Mutating a minibinder against a Megamonas restriction endonuclease

The target is a restriction endonuclease, a DNA-cutting enzyme, from Megamonas, and the chain used here may be just one of its domains.

Target sequence: MKTYIECKYWNSNKTIGREEIQKLAGAAMMDGVKNAIFITTSTYNENAFETARALNKNGFNINLWTTKDLLAFINK

The site takes in a strand near the target's N terminus, the loop that follows it and a nearby helical stretch. The binder is a 92-residue miniprotein that pairs its third strand with the target's strand and lays its third helix alongside.

Starting binder sequence: QKYIVEVGGVEVELSEEQFERFRAAYRRFRSTFASEFEKLADEVRRRHEDSGESIEDLLHRSSIPFEIEATDPIHILAIAFLYDQFLKELLQ

In silico complex, binder last:
């Protein structure tokens, strides 16, 4: 099963919003890939999370991670 | 015995077993990732020359979708580490 990994806004203070999530989903759809993990050193606003939830209701599996989330998953 | 890997300013402590999986993933992904990053860097430089936008701004808005078959967090750490490493080298 193919999964896209995308690192964005690395070492930046910019917050990731809806538009970036839509772009990731669009790229994945063009390649027939529905599973994606977005990773940033920054943060996501509520619109980004809302967008991911909406996509996930429609057959995607979009995961919004920070580098701190990655640390938490590794330490489980 | 513990190992430390730093990604994006976050230190990740790995067991010896986790570190061996990390090293294996890093070696496995490095050449493909470098090829994809080189394409991005070339496109960013081209856009910078055409539009005058800063290379840093272009990089922050750009994507390297890296495709893998598994979702092992250690493999994902290796990909993030490669991105962090290559981005730092390009911006310096």
């Amino acid at each position: 099963m193919k999964t896209y990994i995308e690192c964005k806004y690395w070492n930046s203070n910019k917050t990731i919003g809806r538009e970036e999530i839509q772009k990731l989903a669009g790229a994945a759809m063009m390649d027939g890939v529905k599973n994606a993990i977005f990773i940033t050193t920054s943060t996501y606003n509520e619109n980004a999370f809302e967008t991911a939830r909406a996509l996930n209701k429609n057959g995607f599996n979009i995961n919004l991670w920070t580098t701190k989330d990655l640390l938490a998953f590794i330490n489980k | 015995q513990k190992y430390i890997v730093e990604v994006g300013g976050v230190e990740v402590e790995l067991s010896e077993e986790q570190f061996e999986r990390f090293r294996a993933a890093y070696r496995r992904f490095r050449s493909t990732f470098a090829s994809e990053f080189e394409k991005l860097a070339d496109e960013v430089r081209r856009r910078h020359e055409d539009s005058g936008e800063s290379i840093e701004d272009l990089l922050h808005r750009s994507s390297i979708p890296f495709e893998i078959e598994a979702t092992d967090p250690i493999h994902i750490l290796a990909i993030a580490f490669l991105y962090d490493q290559f981005l730092k080298e390009l911006l310096q």

All structures and binding changes here come from a structure prediction model, and none is measured. Each design makes one mutation in the binder and is compared with the reference, the best design so far. A mutation is carried forward only when its design becomes the reference.

The first design is Asp84Ile, in the binder's third helix, where the aspartate hydrogen-bonds to the target's Trp10 and packs against it. This design is predicted to bind worse. The model cannot place it with confidence, so its contacts are unknown, though an isoleucine side chain has no way to make that hydrogen bond.

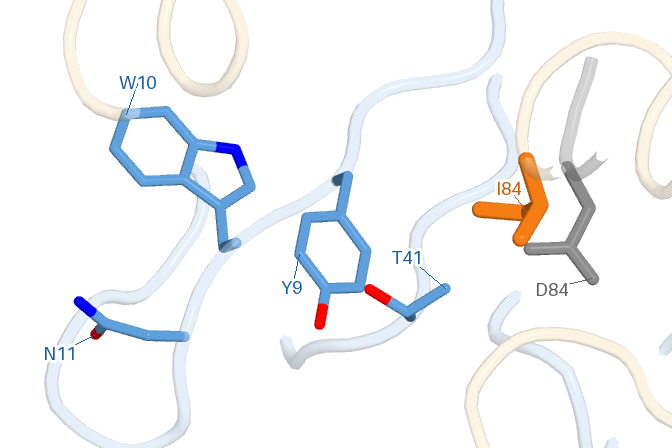
Asp84Ile, with the old side chain in gray, the new one in orange and the target's Tyr9, Trp10, Asn11 and Thr41 in blue. Here and below, any dashes link polar atoms that lie close in one sampled model; a bond that most other predictions lack is treated as absent in the text.

His60Asp changes a residue in the second helix that rests against the target's Tyr9 and Ser12. The modelled interaction gets much stronger, and this design becomes the reference. Asp60 stays against Tyr9, forms a salt bridge with the target's Lys14 and makes a backbone hydrogen bond to its Lys8, while the binder's Arg61 loses such a bond. Pairing a negative charge with Lys14 is the likely source of the gain.

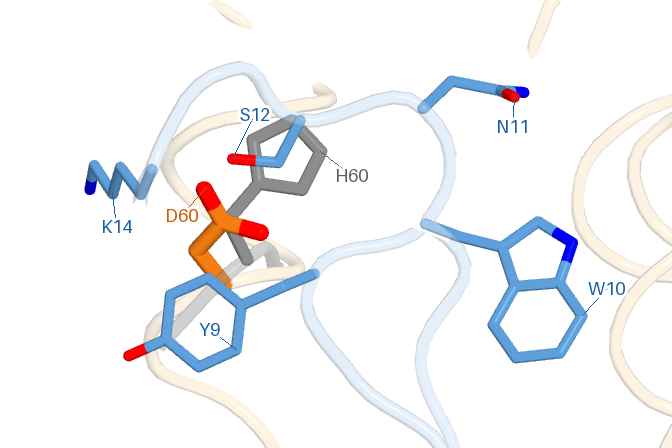
His60Asp near the target's Tyr9, Trp10, Ser12 and Lys14.

In the binder's second strand, Leu14Lys replaces a leucine that only grazes the target's Ile74. Predicted binding is reduced. The lysine hydrogen-bonds to the backbone of that isoleucine, and among other shifts the binder's Ile76 leaves the target's Ile37. The new bond may not make up for losing a leucine that helps seat this strand.

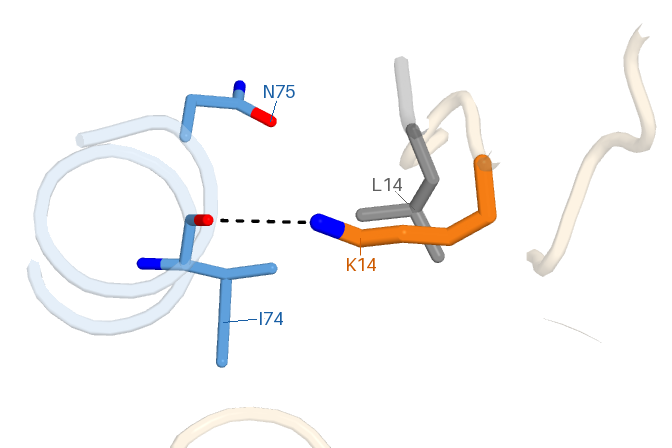
Leu14Lys beside the target's Ile74 and Asn75.

On the same strand, Val10Glu alters a valine that packs against the target's Thr67 and Leu71. The design is predicted to bind better and takes over as the reference, which now carries His60Asp/Val10Glu. The glutamate lies against the target's Lys68. No salt bridge is seen, but a negative side chain beside a lysine is plausibly favorable.

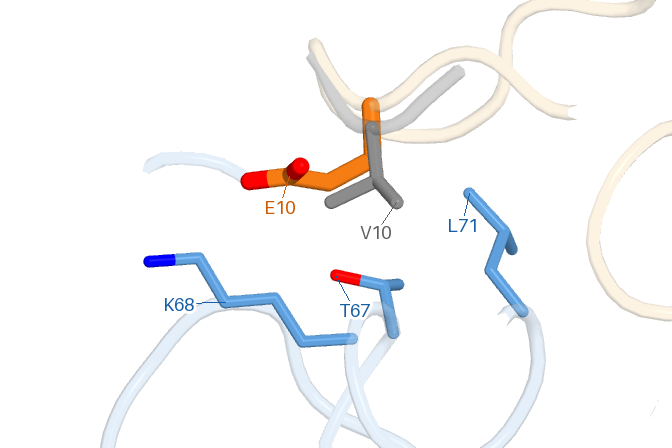
Val10Glu with the target's Thr67, Lys68 and Leu71.

Val7Ser falls in the first strand, where the reference's valine lightly brushes the target's Trp10 and Thr67. Predicted binding is sharply reduced, and the model finds no reliable placement for the binder. Such light contacts do not explain so large a loss. Valine favors strands and packs well, so it may be supporting the binder's own fold.

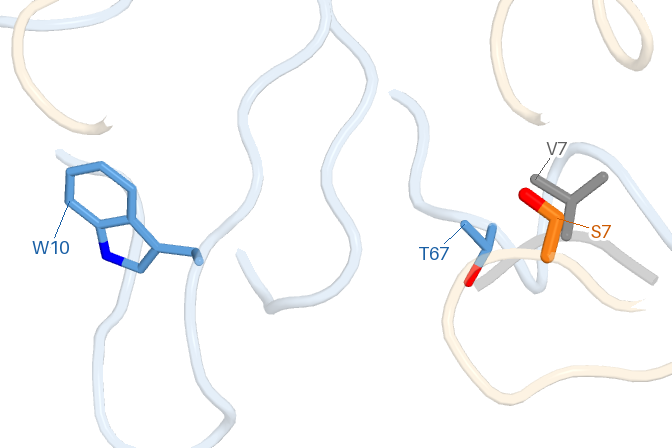
Val7Ser near the target's Trp10 and Thr67.

Asp84Leu returns to the aspartate that hydrogen-bonds to and packs on the target's Trp10. The modelled interaction gets much weaker. The leucine sits against the target's Tyr9 and Thr41 instead, with neither of the old contacts to Trp10. New nonpolar packing apparently cannot replace a polar partner for the tryptophan, whose ring NH can donate a hydrogen bond.

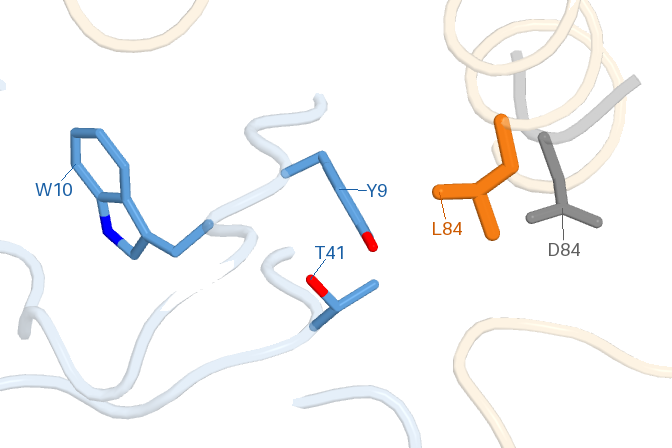
Asp84Leu among the target's Tyr9, Trp10 and Thr41.

Ile68Phe lies in the third strand, where the isoleucine pairs backbone to backbone with the target's Thr3 and packs on its Ile5. This design is predicted to bind far worse. Phenylalanine keeps both contacts, so they do not explain the drop. Its ring may be too bulky for the space beside the paired strands.

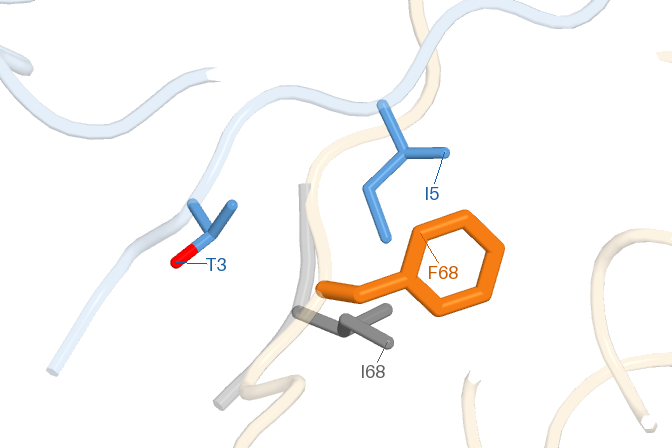
Ile68Phe facing the target's Thr3 and Ile5.

In the third helix, Tyr83Lys replaces a ring that lies against the target's Cys7 and Trp10. Predicted binding falls steeply. The lysine still touches Cys7 and hydrogen-bonds to its backbone, but it misses Trp10, and the binder's Glu10, Phe66 and Ile76 each lose packing. A thin, charged chain is probably a poor substitute for a broad aromatic surface here.

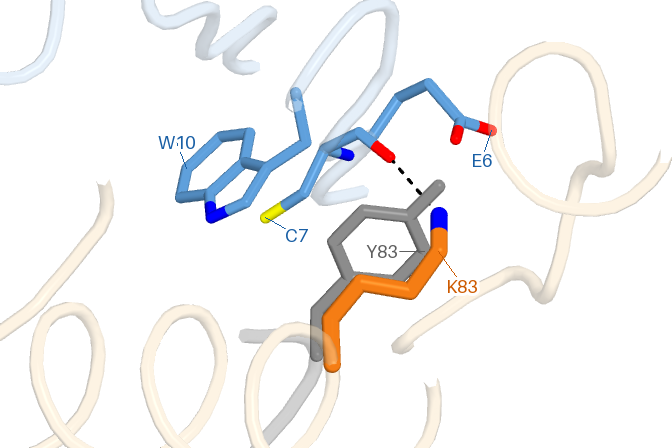
Tyr83Lys with the target's Glu6, Cys7 and Trp10.

Asp84Arg reverses the charge of the residue that hydrogen-bonds to the target's Trp10 and rests against it. The result is a much weaker modelled interaction. Arginine makes only glancing contact with the target's Asn11, and the binder's Leu87 also comes off Trp10, despite new hydrogen bonds elsewhere. Like isoleucine and leucine, its side chain cannot accept a hydrogen bond from the tryptophan, which may explain all three results.

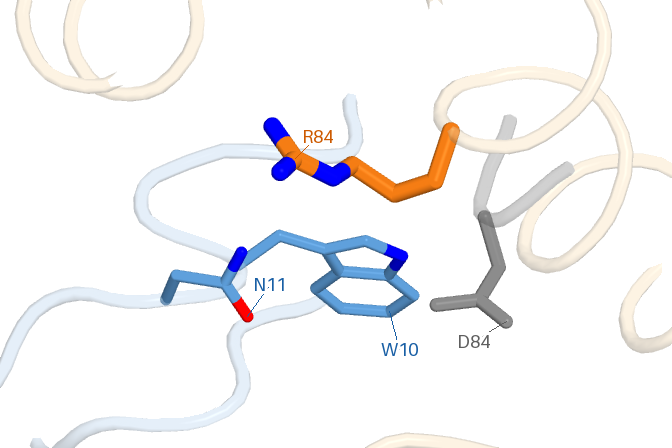
Asp84Arg beside the target's Trp10 and Asn11.

Leu77Met changes a third-helix leucine that packs against the target's Leu70. The design is predicted to bind worse. Methionine keeps that contact and also reaches the target's Ile74, so the contacts alone give no reason for the loss. Its more flexible chain may cost more to hold in place.

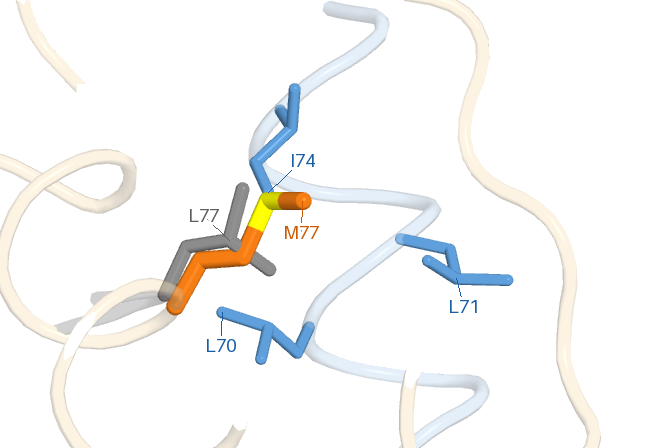
Leu77Met near the target's Leu70, Leu71 and Ile74.

One turn along the helix, Ala80Gln replaces an alanine whose methyl group sits against the target's Trp10. Predicted binding is greatly reduced, and the model settles on no trustworthy arrangement of the complex. A likely reading is that the helix approaches too closely here to leave room for a long polar side chain.

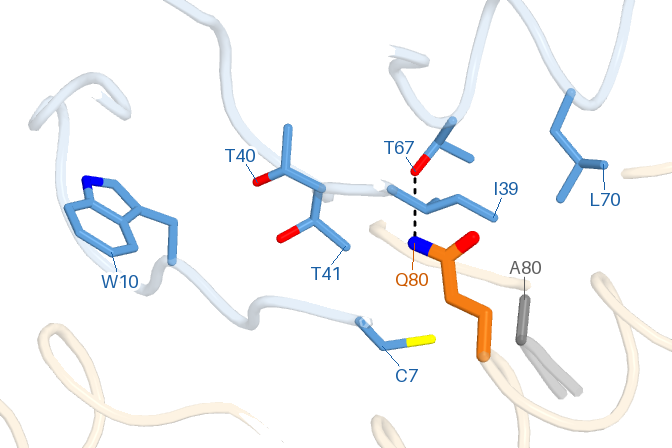
Ala80Gln surrounded by the target's Cys7, Trp10, Ile39, Thr41, Thr67 and Leu70.

Ile68Val removes one carbon from the strand residue that pairs with the target's Thr3 and packs on its Ile5. The modelled interaction gets weaker. Both contacts survive, so they do not account for the change, but valine may fill the space less completely.

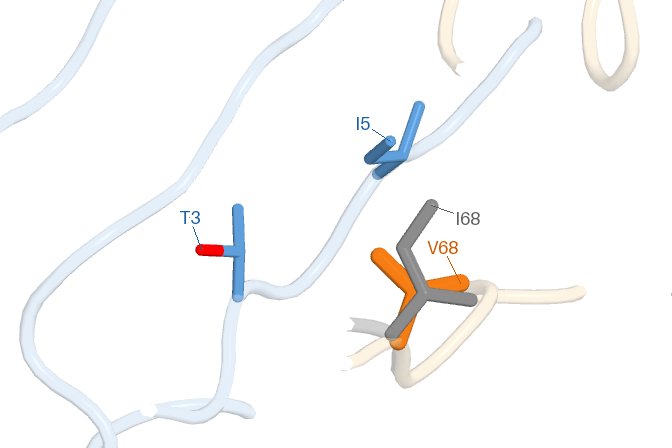
Ile68Val opposite the target's Thr3 and Ile5.

Ile68Lys puts a charge at the same position, in place of the isoleucine bonded to the target's Thr3 and touching its Ile5. This one is predicted to bind much worse. Lysine retains both contacts, but the binder's Phe66 leaves the target's Ile5 and its Val12 leaves the target's Ile74. A long, charged side chain probably disturbs the nonpolar packing around it.

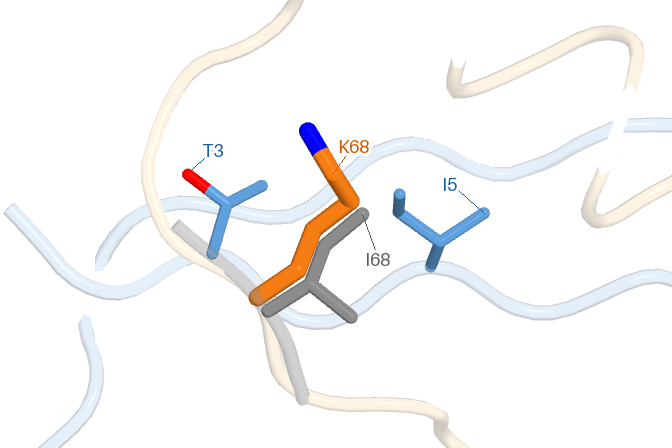
Ile68Lys beside the target's Thr3 and Ile5.

With Ile68Asn, the isoleucine facing the target's Thr3 and Ile5 becomes a short amide. Predicted binding is reduced. The backbone bond to Thr3 holds, but the packing on Ile5 disappears. Valine and asparagine both cost less than phenylalanine or lysine, which suggests a snug space where overfilling hurts more than underfilling.

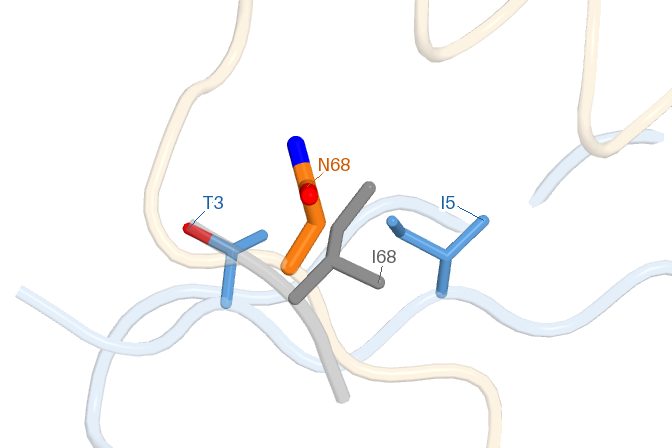
Ile68Asn with the target's Thr3 and Ile5.

Leu14Tyr brings an aromatic ring to the second-strand position that just reaches the target's Ile74. The modelled interaction gets far weaker. Tyrosine does pack on that residue, but the binder's Val12 and its own Ile74 both lose their hold on it. Lysine and tyrosine each add a contact here while others slip, so the longer side chains may be unsettling their neighbors.

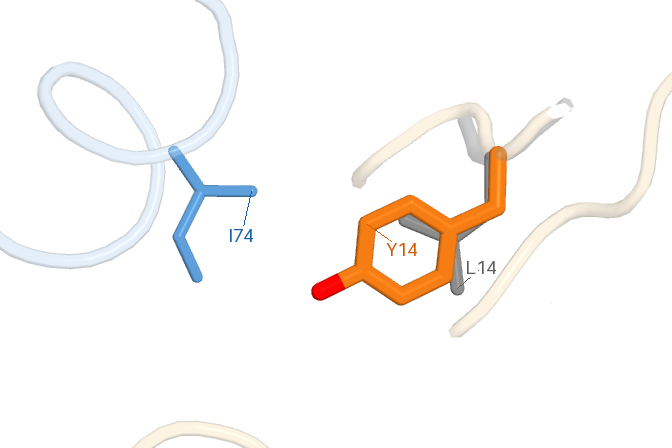
Leu14Tyr against the target's Ile74.

Asp60Ser changes the aspartate that forms a salt bridge with the target's Lys14, packs on its Tyr9 and makes a backbone bond to its Lys8. The design is predicted to bind far worse. Serine gives up those contacts for a backbone hydrogen bond with Tyr9. Neither histidine nor serine supplies a negative charge, which supports the salt bridge as the reason the model prefers aspartate.

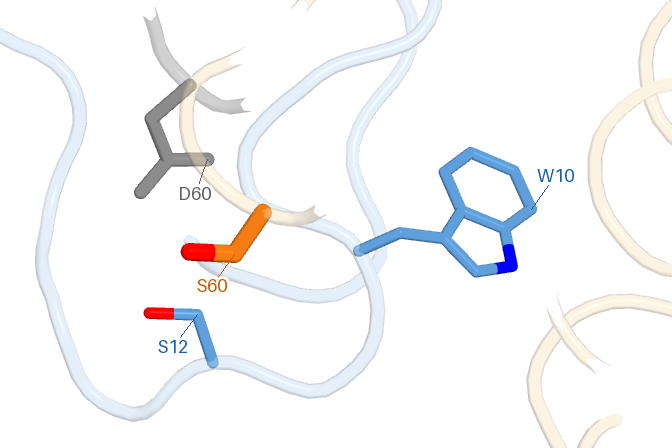
Asp60Ser near the target's Trp10 and Ser12, with the old binder overlaid on the new pose.

Back in the third strand, Phe66Val alters a residue that meets the target's Ile5 through both a backbone hydrogen bond and side-chain packing. Predicted binding drops sharply. Valine keeps the backbone bond but no longer packs on Ile5, and the binder's Ile76 loses the target's Ile37. Strand pairing alone seems insufficient without a large side chain to cover this nonpolar patch.

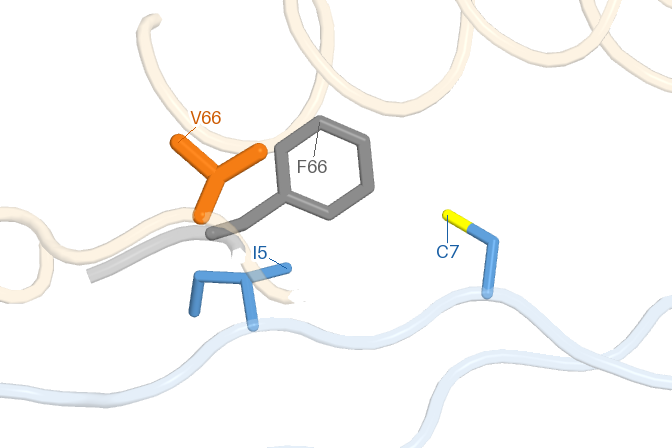
Phe66Val beside the target's Ile5 and Cys7.

Glu69Asp shortens a loop residue just past the third strand, whose glutamate hydrogen-bonds to the backbone of the target's Met1. Predicted binding is improved, and this design becomes the reference. The aspartate loses that bond and only skims the target's Met1 and Lys2, so the contacts do not explain the gain. The shorter side chain may suit the loop's shape.

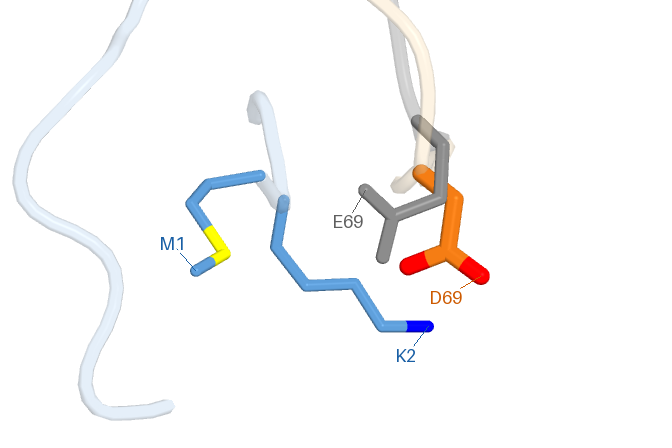
Glu69Asp near the target's Met1 and Lys2.

The best design overall is therefore Val10Glu/His60Asp/Glu69Asp. It is predicted to bind far better than the starting binder, and the model is confident in its interface.

Final binder sequence: QKYIVEVGGEEVELSEEQFERFRAAYRRFRSTFASEFEKLADEVRRRHEDSGESIEDLLDRSSIPFEIDATDPIHILAIAFLYDQFLKELLQ

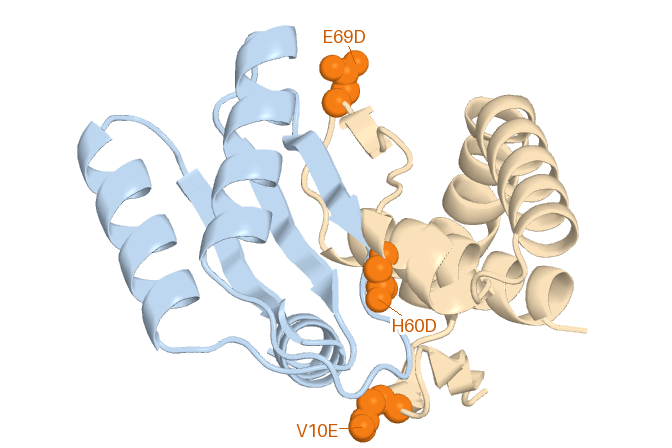
The final complex, with the target in pale blue, the binder in pale orange and the side chains that differ from the start as orange spheres.

For this target, the predictions favor a binder strand paired with the target's Thr3 and Ile5, backed by well-fitted nonpolar side chains: a large ring at binder position 66 and isoleucine at 68. Around the target's Trp10 they favor a small alanine at 80, an aromatic tyrosine at 83 and a hydrogen-bond acceptor, aspartate, at 84. The target's Leu70, Leu71, Phe73 and Ile74 offer a further nonpolar surface, met by the binder's Val12, Pro73, Ile74, Ile76 and Leu77, although only Leu77 among these is tested.

The predictions also favor acidic residues near the target's lysines, most clearly at binder position 60, opposite Lys14, and also at 10, beside Lys68. Aspartate is preferred to glutamate at 69 for reasons that remain unclear. They argue against bulk or positive charge at 68, a long side chain at 80, and shrinking the rings at 66 and 83 or replacing the acid at 84. Even the binder's Val7 and Leu14, which hardly touch the target, are predicted to be better kept than exchanged for the residues tried.